# Designing an antibody Fv against VapC ribonuclease

The target was VapC from Bifidobacterium, a ribonuclease of a family known from bacterial toxin-antitoxin systems. The site was a mostly helical surface, with a hydrophobic patch bordered by polar side chains and a charged loop.

Target sequence: MNGGADARRYLLDTNVLSEAMKRDCDPHVLDFLQSLDLPQAFISTISVTELLHGIERLPDGKRRRQLEQALEHLLATFGSRILPFDLPASLNCAAMLAMRERNGRPTAFADAQIAATAKANACVVATRNIKDFEGAGVQLVDPWDF

Starting Fv: VH: QVQLQHSGGGLEQPGGSLRISCAASGFIFGFFDSSWVRQAPGKGLQWVSTIDADDGETHYADSVRGRFTVSRDTSKNMVYLQMNSLRVEDTALYYCVKSKGISFFWGQGTLVTVSS VL: DIQMTQSPATLSVSPGETVTLSCRASQSVGSSLAWYRHKAGQAPMILVSGKRSRASGAPARFSGSGYGTEFTLTITSLQSEDFAVYYCLQFNSYPYTFGQGTKVEVK

Co-folded model of the target and the binder:
Amino acid sequence: MNGGADARRYLLDTNVLSEAMKRDCDPHVLDFLQSLDLPQAFISTISVTELLHGIERLPDGKRRRQLEQALEHLLATFGSRILPFDLPASLNCAAMLAMRERNGRPTAFADAQIAATAKANACVVATRNIKDFEGAGVQLVDPWDF
Amino acid sequence: QVQLQHSGGGLEQPGGSLRISCAASGFIFGFFDSSWVRQAPGKGLQWVSTIDADDGETHYADSVRGRFTVSRDTSKNMVYLQMNSLRVEDTALYYCVKSKGISFFWGQGTLVTVSS
Amino acid sequence: DIQMTQSPATLSVSPGETVTLSCRASQSVGSSLAWYRHKAGQAPMILVSGKRSRASGAPARFSGSGYGTEFTLTITSLQSEDFAVYYCLQFNSYPYTFGQGTKVEVK
């Protein structure tokens, strides 16, 4: 219900979420996130997989426990705004992969899934890796340039 | 955006106790260091205490050590300051401050008044 | 404890002027120094933190410089909202300490 000129929907790429979890998070990324109302922000189940995979690779210890708590908090915060890779996203993903391949710029499958999920849900993709998403038919923002 | 909501301020007598709290909402990914900063009437800003994001270690200004206890409930995004053995000089506007690296986010403060 | 000394204590200036505020630490704080503007009735507003990093929402007219024990805040073309009290904060080591403040007032 947070209307106004900035009622746009943002899908936060894994690298934005990973940065936000760092103790020394880039201030531009924090400022970008601070500029959003929470209902504007979405994440992909693909990003949840990538974050959890990174945590599962860590040895037991304080750092791992801290990240587990951070991820748990993130999941609770986003709730229904964690978007699945569903049929509409799959159709977009196939088209994106093929188009990028034809243009000589193949896209990693996870990135294509994230972009396609964003397209299916009318989200702008917030990512550090702008060039990996160029021409994919989604609007982009780089939080590090905020 | 990070929003910090204060509660629990008020009037208390010297020697009394009071607990103030701060609820955080918005984009709180990972743990932020949580600090209390106060400003007594007509005075400058004074750091009071911090609870470290990583290990939960607590740190206090000498003027409150042994009387104040900072704590948190990470599942509820709450930070507390338990103030015991209150003194008149503890009268101040108390701010909750969240920080990560060089970034700081401030609440609007809650007034604590200690007088007979 | 690290003592933070601000100078001048009070600065009387006209709108549109450029001013420089100083903050000295009794021992090195590296780059762990923040500047705040504080107007009565409002929460302090962070202006600069770390190595010359202007905070989000801080007007471009604010810039910070310094490292170690000597730090400055420069305000170009003072605006009406800039007549306030300014604090430096070291966050290098506990206990964190503020300077005593610099009051910037209209001449």

All structures and binding effects here came from computation rather than measurement. Binder residues carry VH or VL and are numbered sequentially along each chain, while unprefixed residues belong to the target. Each mutant was compared with the parent, meaning the best design up to that point.

## The heavy-chain loops at R23 and the hydrophobic patch

The first mutant combined VH F31->Q in CDR-H1 with VH G101->P in CDR-H3. The phenylalanine had rested against Q66, and the glycine had made a backbone hydrogen bond with R23. The pair was expected to hurt, and no reliable binding pose emerged. Proline lacks an amide hydrogen and restricts the backbone, so it may have disturbed that bond, though losing the aromatic ring could also have mattered.

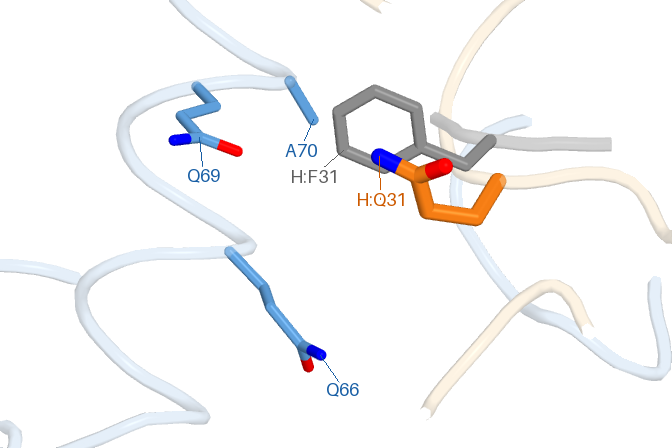
VH F31->Q near Q66, Q69 and A70, with the old side chain gray, the new one orange and target residues blue. Here and below, any dashes link polar atoms that lie close in one sampled model; the description keeps to bonds found in a majority of the models.

Next came VH F29->V, VH D54->N and VH F105->Y. The original residues had, respectively, lain against A20, L33, L74 and F78, formed a salt bridge with R23, and touched Q34. Predicted binding was about unchanged, and the parent stayed. The valine found no lasting contact, the asparagine only grazed the target, and the tyrosine hydrogen-bonded to Q34. In a shifted pose, VH F27 reached F78 and VH I28 reached L30 and L33, perhaps offsetting the losses.

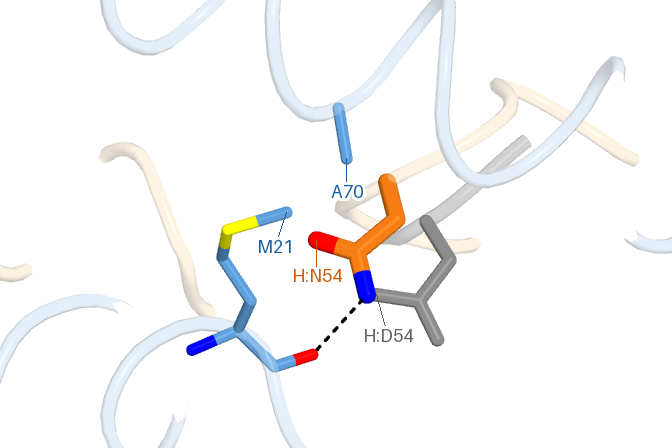
VH D54->N near M21 and A70, with the old binder laid onto the new pose.

VH F31->Y altered the ring beside Q66, while VH K100->Y replaced a lysine that hydrogen-bonded to the backbone of A20 and K22 and lay along C25 and L30. This mutant was predicted to bind far more weakly and had no trustworthy pose. A rigid tyrosine probably could not mimic lysine's flexible reach toward backbone carbonyls, but the replacements were not tested separately.

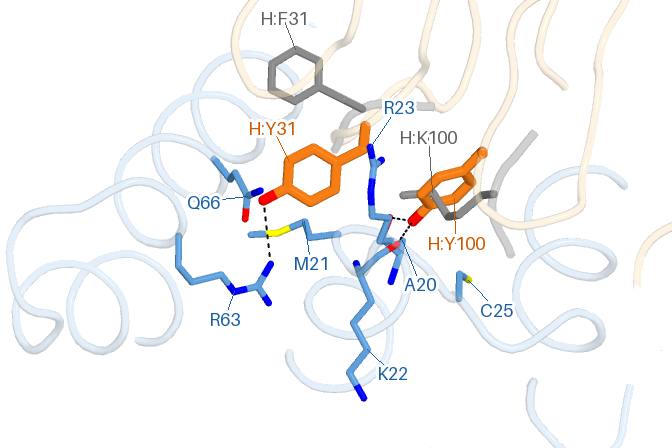
VH K100->Y and VH F31->Y, with target residues including A20, K22, C25 and Q66.

Another mutant joined VH F29->H, VH G30->Y and VH I102->S. The phenylalanine had occupied the hydrophobic patch, the glycine had just brushed A70, and the isoleucine had touched P27. Together they were expected to help, and this became the parent. The tyrosine lay against A70 and H73, the histidine grazed Q34, and the serine had no steady partner. The pose shifted, bringing VH F27 onto L74 and F78 and VH F31 onto L74. Neighboring rings apparently took over the patch while tyrosine added surface, although no single replacement could be credited.

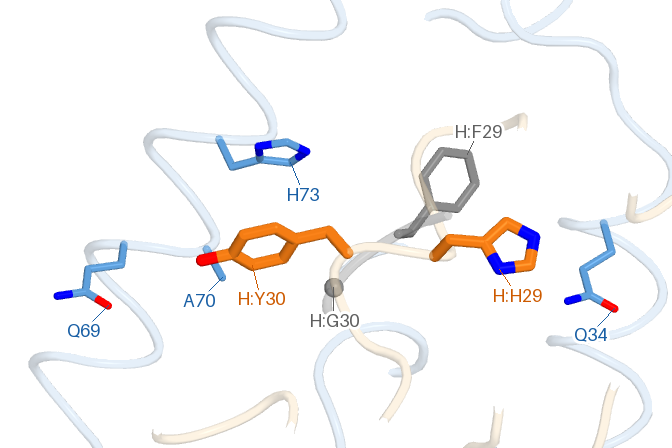
VH F29->H and VH G30->Y near Q34, Q69, A70 and H73, with the old binder laid onto the new pose.

VH F31->H and VH F32->Y were then made together. In this parent, the former phenylalanine covered M21, A70 and L74, and the latter met L30 and Q34. Much weaker binding was predicted, with no dependable pose. Both replacements put polar groups near hydrophobic side chains, where shedding water may have cost more than it returned.

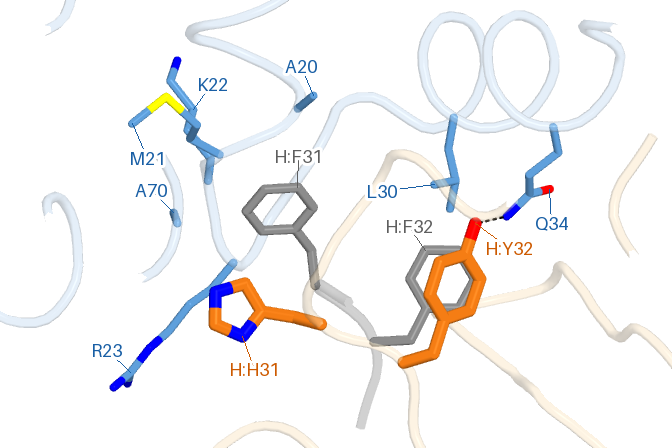
VH F31->H and VH F32->Y, with target residues including M21, L30, Q34 and A70.

## The rims around Q34 and K62

VH G26->N changed a residue with no steady contact, and VH D55->F changed a CDR-H2 aspartate that formed a salt bridge with K62. The mutant was predicted to bind more tightly and was carried forward. The asparagine hydrogen-bonded to the backbone of L33, Q34 and L36, while VH Q3 and VH H29 gained hydrogen bonds to Q34. The phenylalanine settled against K62 and Q66, whose methylene groups can support a ring despite their polar tips. Either rim could have supplied the gain.

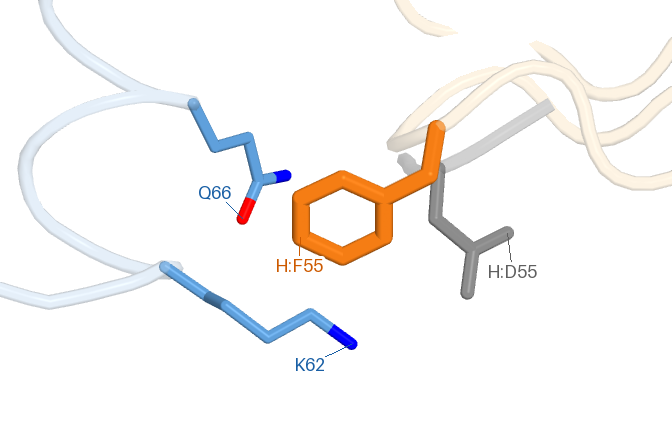
VH D55->F beside K62 and Q66.

VH N26->S then replaced that backbone-bonding asparagine, alongside VH G56->D at a position without steady contact. This combination was expected to help and became the parent. The serine simply rested on Q34 and the aspartate had no lasting partner, but VH G101 regained its backbone bond with R23. Direct contacts explained little, though a smaller residue at VH 26 may have let the loops seat better.

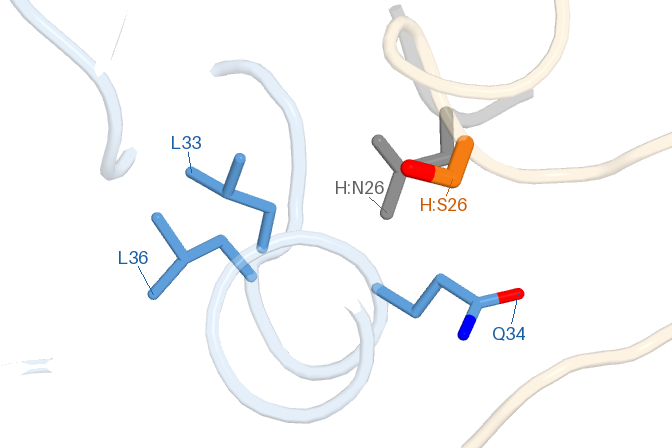
VH N26->S beside L33, Q34 and L36.

## CDR-H2, CDR-H3 and the light-chain edge

VH F55->H, VH K100->M and VL R52->V replaced the ring on K62 and Q66, the lysine bonded to A20 and K22, and an arginine that skimmed P27. The prediction was for weaker binding. Histidine kept only K62, and valine had no steady contact. Methionine preserved the packing on C25 and L30 but lost the hydrogen bonds, suggesting that lysine's amino group mattered along with its carbon chain.

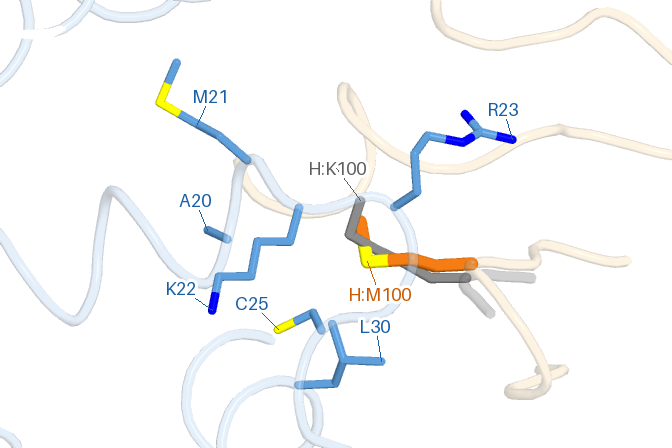
VH K100->M, with target residues including A20, K22, C25 and L30.

VH S26->N, at the serine touching Q34, was paired with VL N92->Y, at a CDR-L3 position lacking steady contact. These replacements were expected to hurt. Asparagine recovered its bonds to the L33, Q34 and L36 backbone, and tyrosine found no partner. Meanwhile VH F55 lost Q66 and VH G101 lost its bond with R23, so a local gain may have been paid for elsewhere.

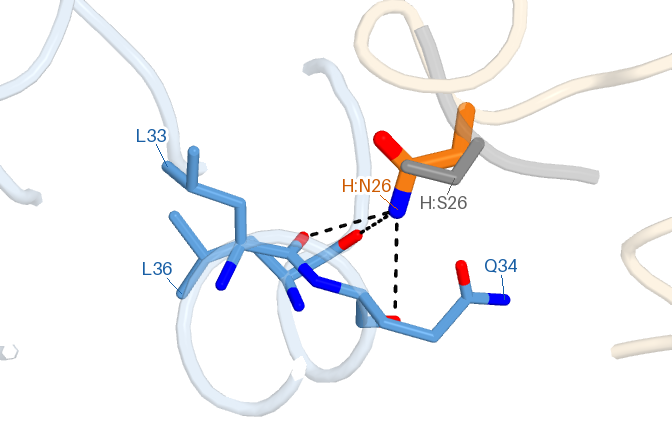
VH S26->N near L33, Q34 and L36.

In the parent, VH D54 formed a salt bridge with R23 and a hydrogen bond to Q66, and VL R52 lightly touched P27. The mutant with VH D54->W and VL R52->I was predicted to bind much more weakly. Tryptophan lay against Q66 and A70 and made a backbone hydrogen bond to Q69, while isoleucine had no stable contact. The salt bridge vanished and VH Y30 lost A70. Since the earlier mutant with asparagine at VH 54 had held level in a different pose, bulk may have mattered as well as charge.

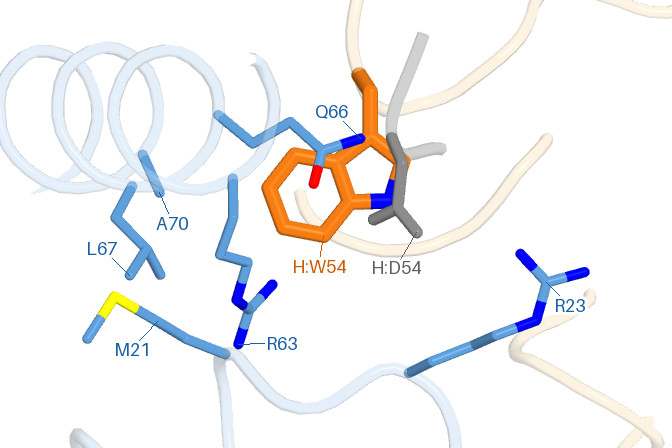
VH D54->W, with target residues including R23, Q66 and A70.

VH S26->N, again at the Q34 contact, was next combined with VL S93->E, where the serine had no regular partner. Binding was predicted to weaken. The asparagine's backbone bonds returned, and the glutamate stayed unengaged. VH I28 traded Q34 for L30, and the VH F55 contact with Q66 and the VH G101 bond with R23 again disappeared, hinting at the same trade-off.

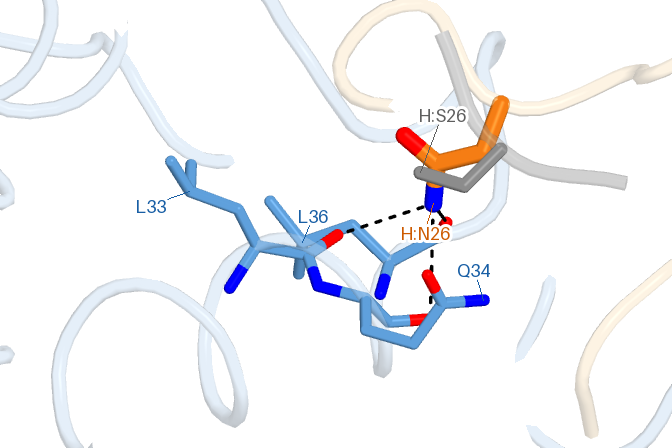
VH S26->N with L33, Q34 and L36.

## CDR-H1 and the surrounding contacts

VH F27->Q, VH G101->R and VL S56->V replaced a ring on L38 and F78, the glycine bonded to R23, and a serine hydrogen-bonded to D31. The set was expected to hurt badly, and no credible pose was found. Each had a plausible cost: glutamine was polar for that patch, arginine brought bulk and positive charge near R23, and valine had no hydroxyl for D31.

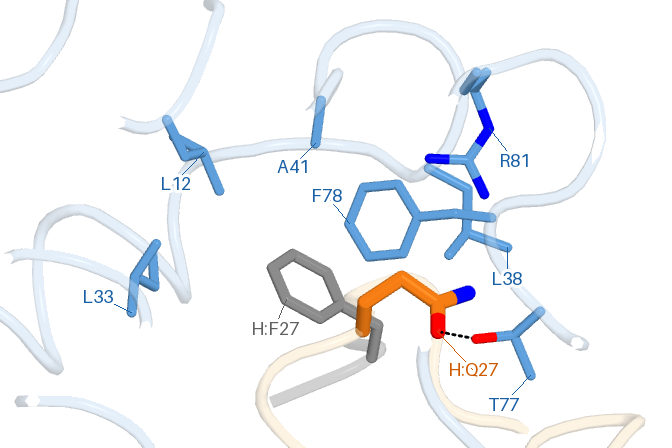
VH F27->Q, with target residues including L33, L38, A41 and F78.

Another mutant paired VH S26->N, beside Q34, with VH E57->I, where glutamate had formed a salt bridge with K62. It was predicted to bind more weakly. Asparagine bonded to the backbone of L33 and L36, but isoleucine made no steady contact. VH F55 also lost Q66, and VH K100 lost its bond to A20. The missing charge pair probably contributed, though the asparagine may have shared the blame.

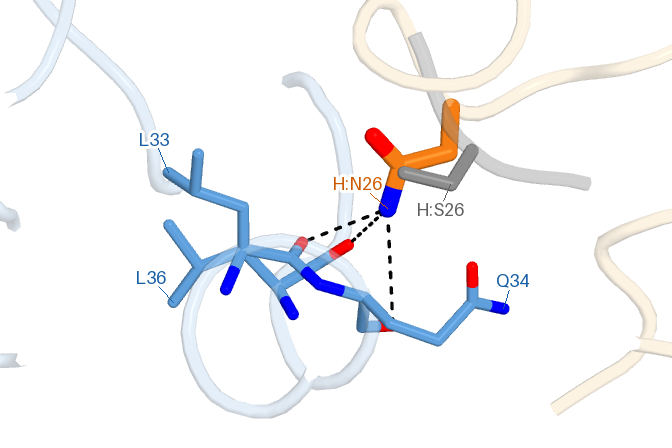
VH S26->N next to L33, Q34 and L36.

VH Y30->V and VH F32->Q changed the rings on A70 and H73 and on L30 and Q34, while VL S32->Y changed a residue with no steady contact. A large loss of affinity was predicted. Valine retained only H73, glutamine merely brushed L30 and Q34, and the new tyrosine found no partner. Small gains nearby, including VH F31 on A20, apparently could not make up for the lost aromatic surface.

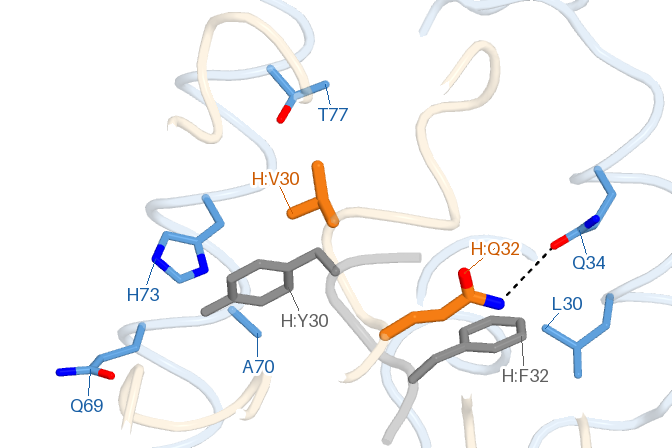
VH Y30->V and VH F32->Q, with target residues including L30, Q34, A70 and H73.

VH S26->N, at the serine resting on Q34, was also tried with VL K51->R, at a lysine without a lasting contact. This pair was expected to hurt. Asparagine bonded to the L33 and Q34 backbone, arginine remained unengaged, and VH G101 lost its bond with R23. Every return to asparagine had lowered predicted binding, even with a companion as conservative as this one. That pointed toward serine, although the replacement was never made alone.

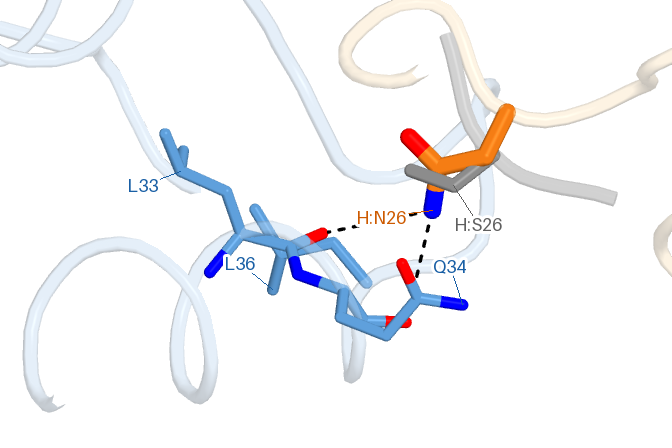
VH S26->N alongside L33, Q34 and L36.

## What the predictions favored at this site

The best design was the parent produced by VH N26->S and VH G56->D. Relative to the start, it carried VH G26->S, F29->H, G30->Y, D55->F, G56->D and I102->S. It was predicted to bind far more tightly, with a confidently modelled interface.

Final Fv: VH: QVQLQHSGGGLEQPGGSLRISCAASSFIHYFFDSSWVRQAPGKGLQWVSTIDADFDETHYADSVRGRFTVSRDTSKNMVYLQMNSLRVEDTALYYCVKSKGSSFFWGQGTLVTVSS VL: DIQMTQSPATLSVSPGETVTLSCRASQSVGSSLAWYRHKAGQAPMILVSGKRSRASGAPARFSGSGYGTEFTLTITSLQSEDFAVYYCLQFNSYPYTFGQGTKVEVK

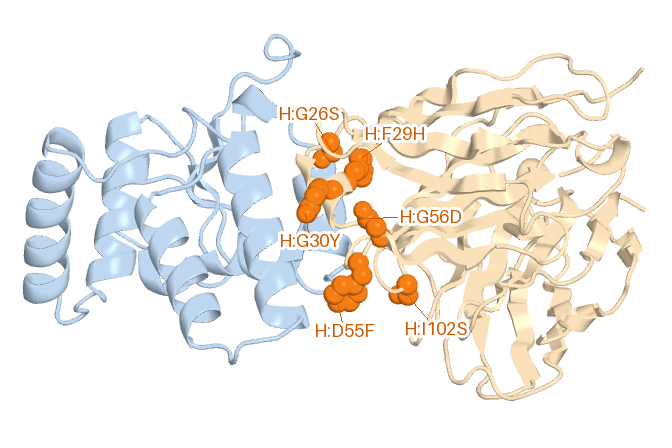
The whole final complex, with the target pale blue, the binder pale orange and side chains that differ from the start as orange spheres.

The predictions favored a largely aromatic CDR-H1 spread over the hydrophobic patch: VH F27 on L38 and F78, VH I28 on A20 and L33, VH Y30 on A70 and H73, VH F31 on M21 and L74, and VH F32 on L30. At Q34, they favored a small serine at VH 26 and accommodated a hydrogen-bonding histidine at VH 29.

Around that core, they favored acids at VH 54 and VH 57 facing R23 and K62, with a phenylalanine at VH 55 along K62 and Q66. The A20 to R23 stretch suited lysine at VH 100 and glycine at VH 101 for backbone hydrogen bonds, and VL S56 supplied a hydroxyl for D31.

With the caveat that replacements always came in groups, the predictions argued against making the final CDR-H1 phenylalanines more polar, shrinking VH Y30, putting a bulky ring at VH 54, or disturbing VH K100 and VH G101. They also gave no support to changing light-chain positions that hardly reached the target, or to gaining hydrogen bonds at VH 26 at the expense of contacts elsewhere.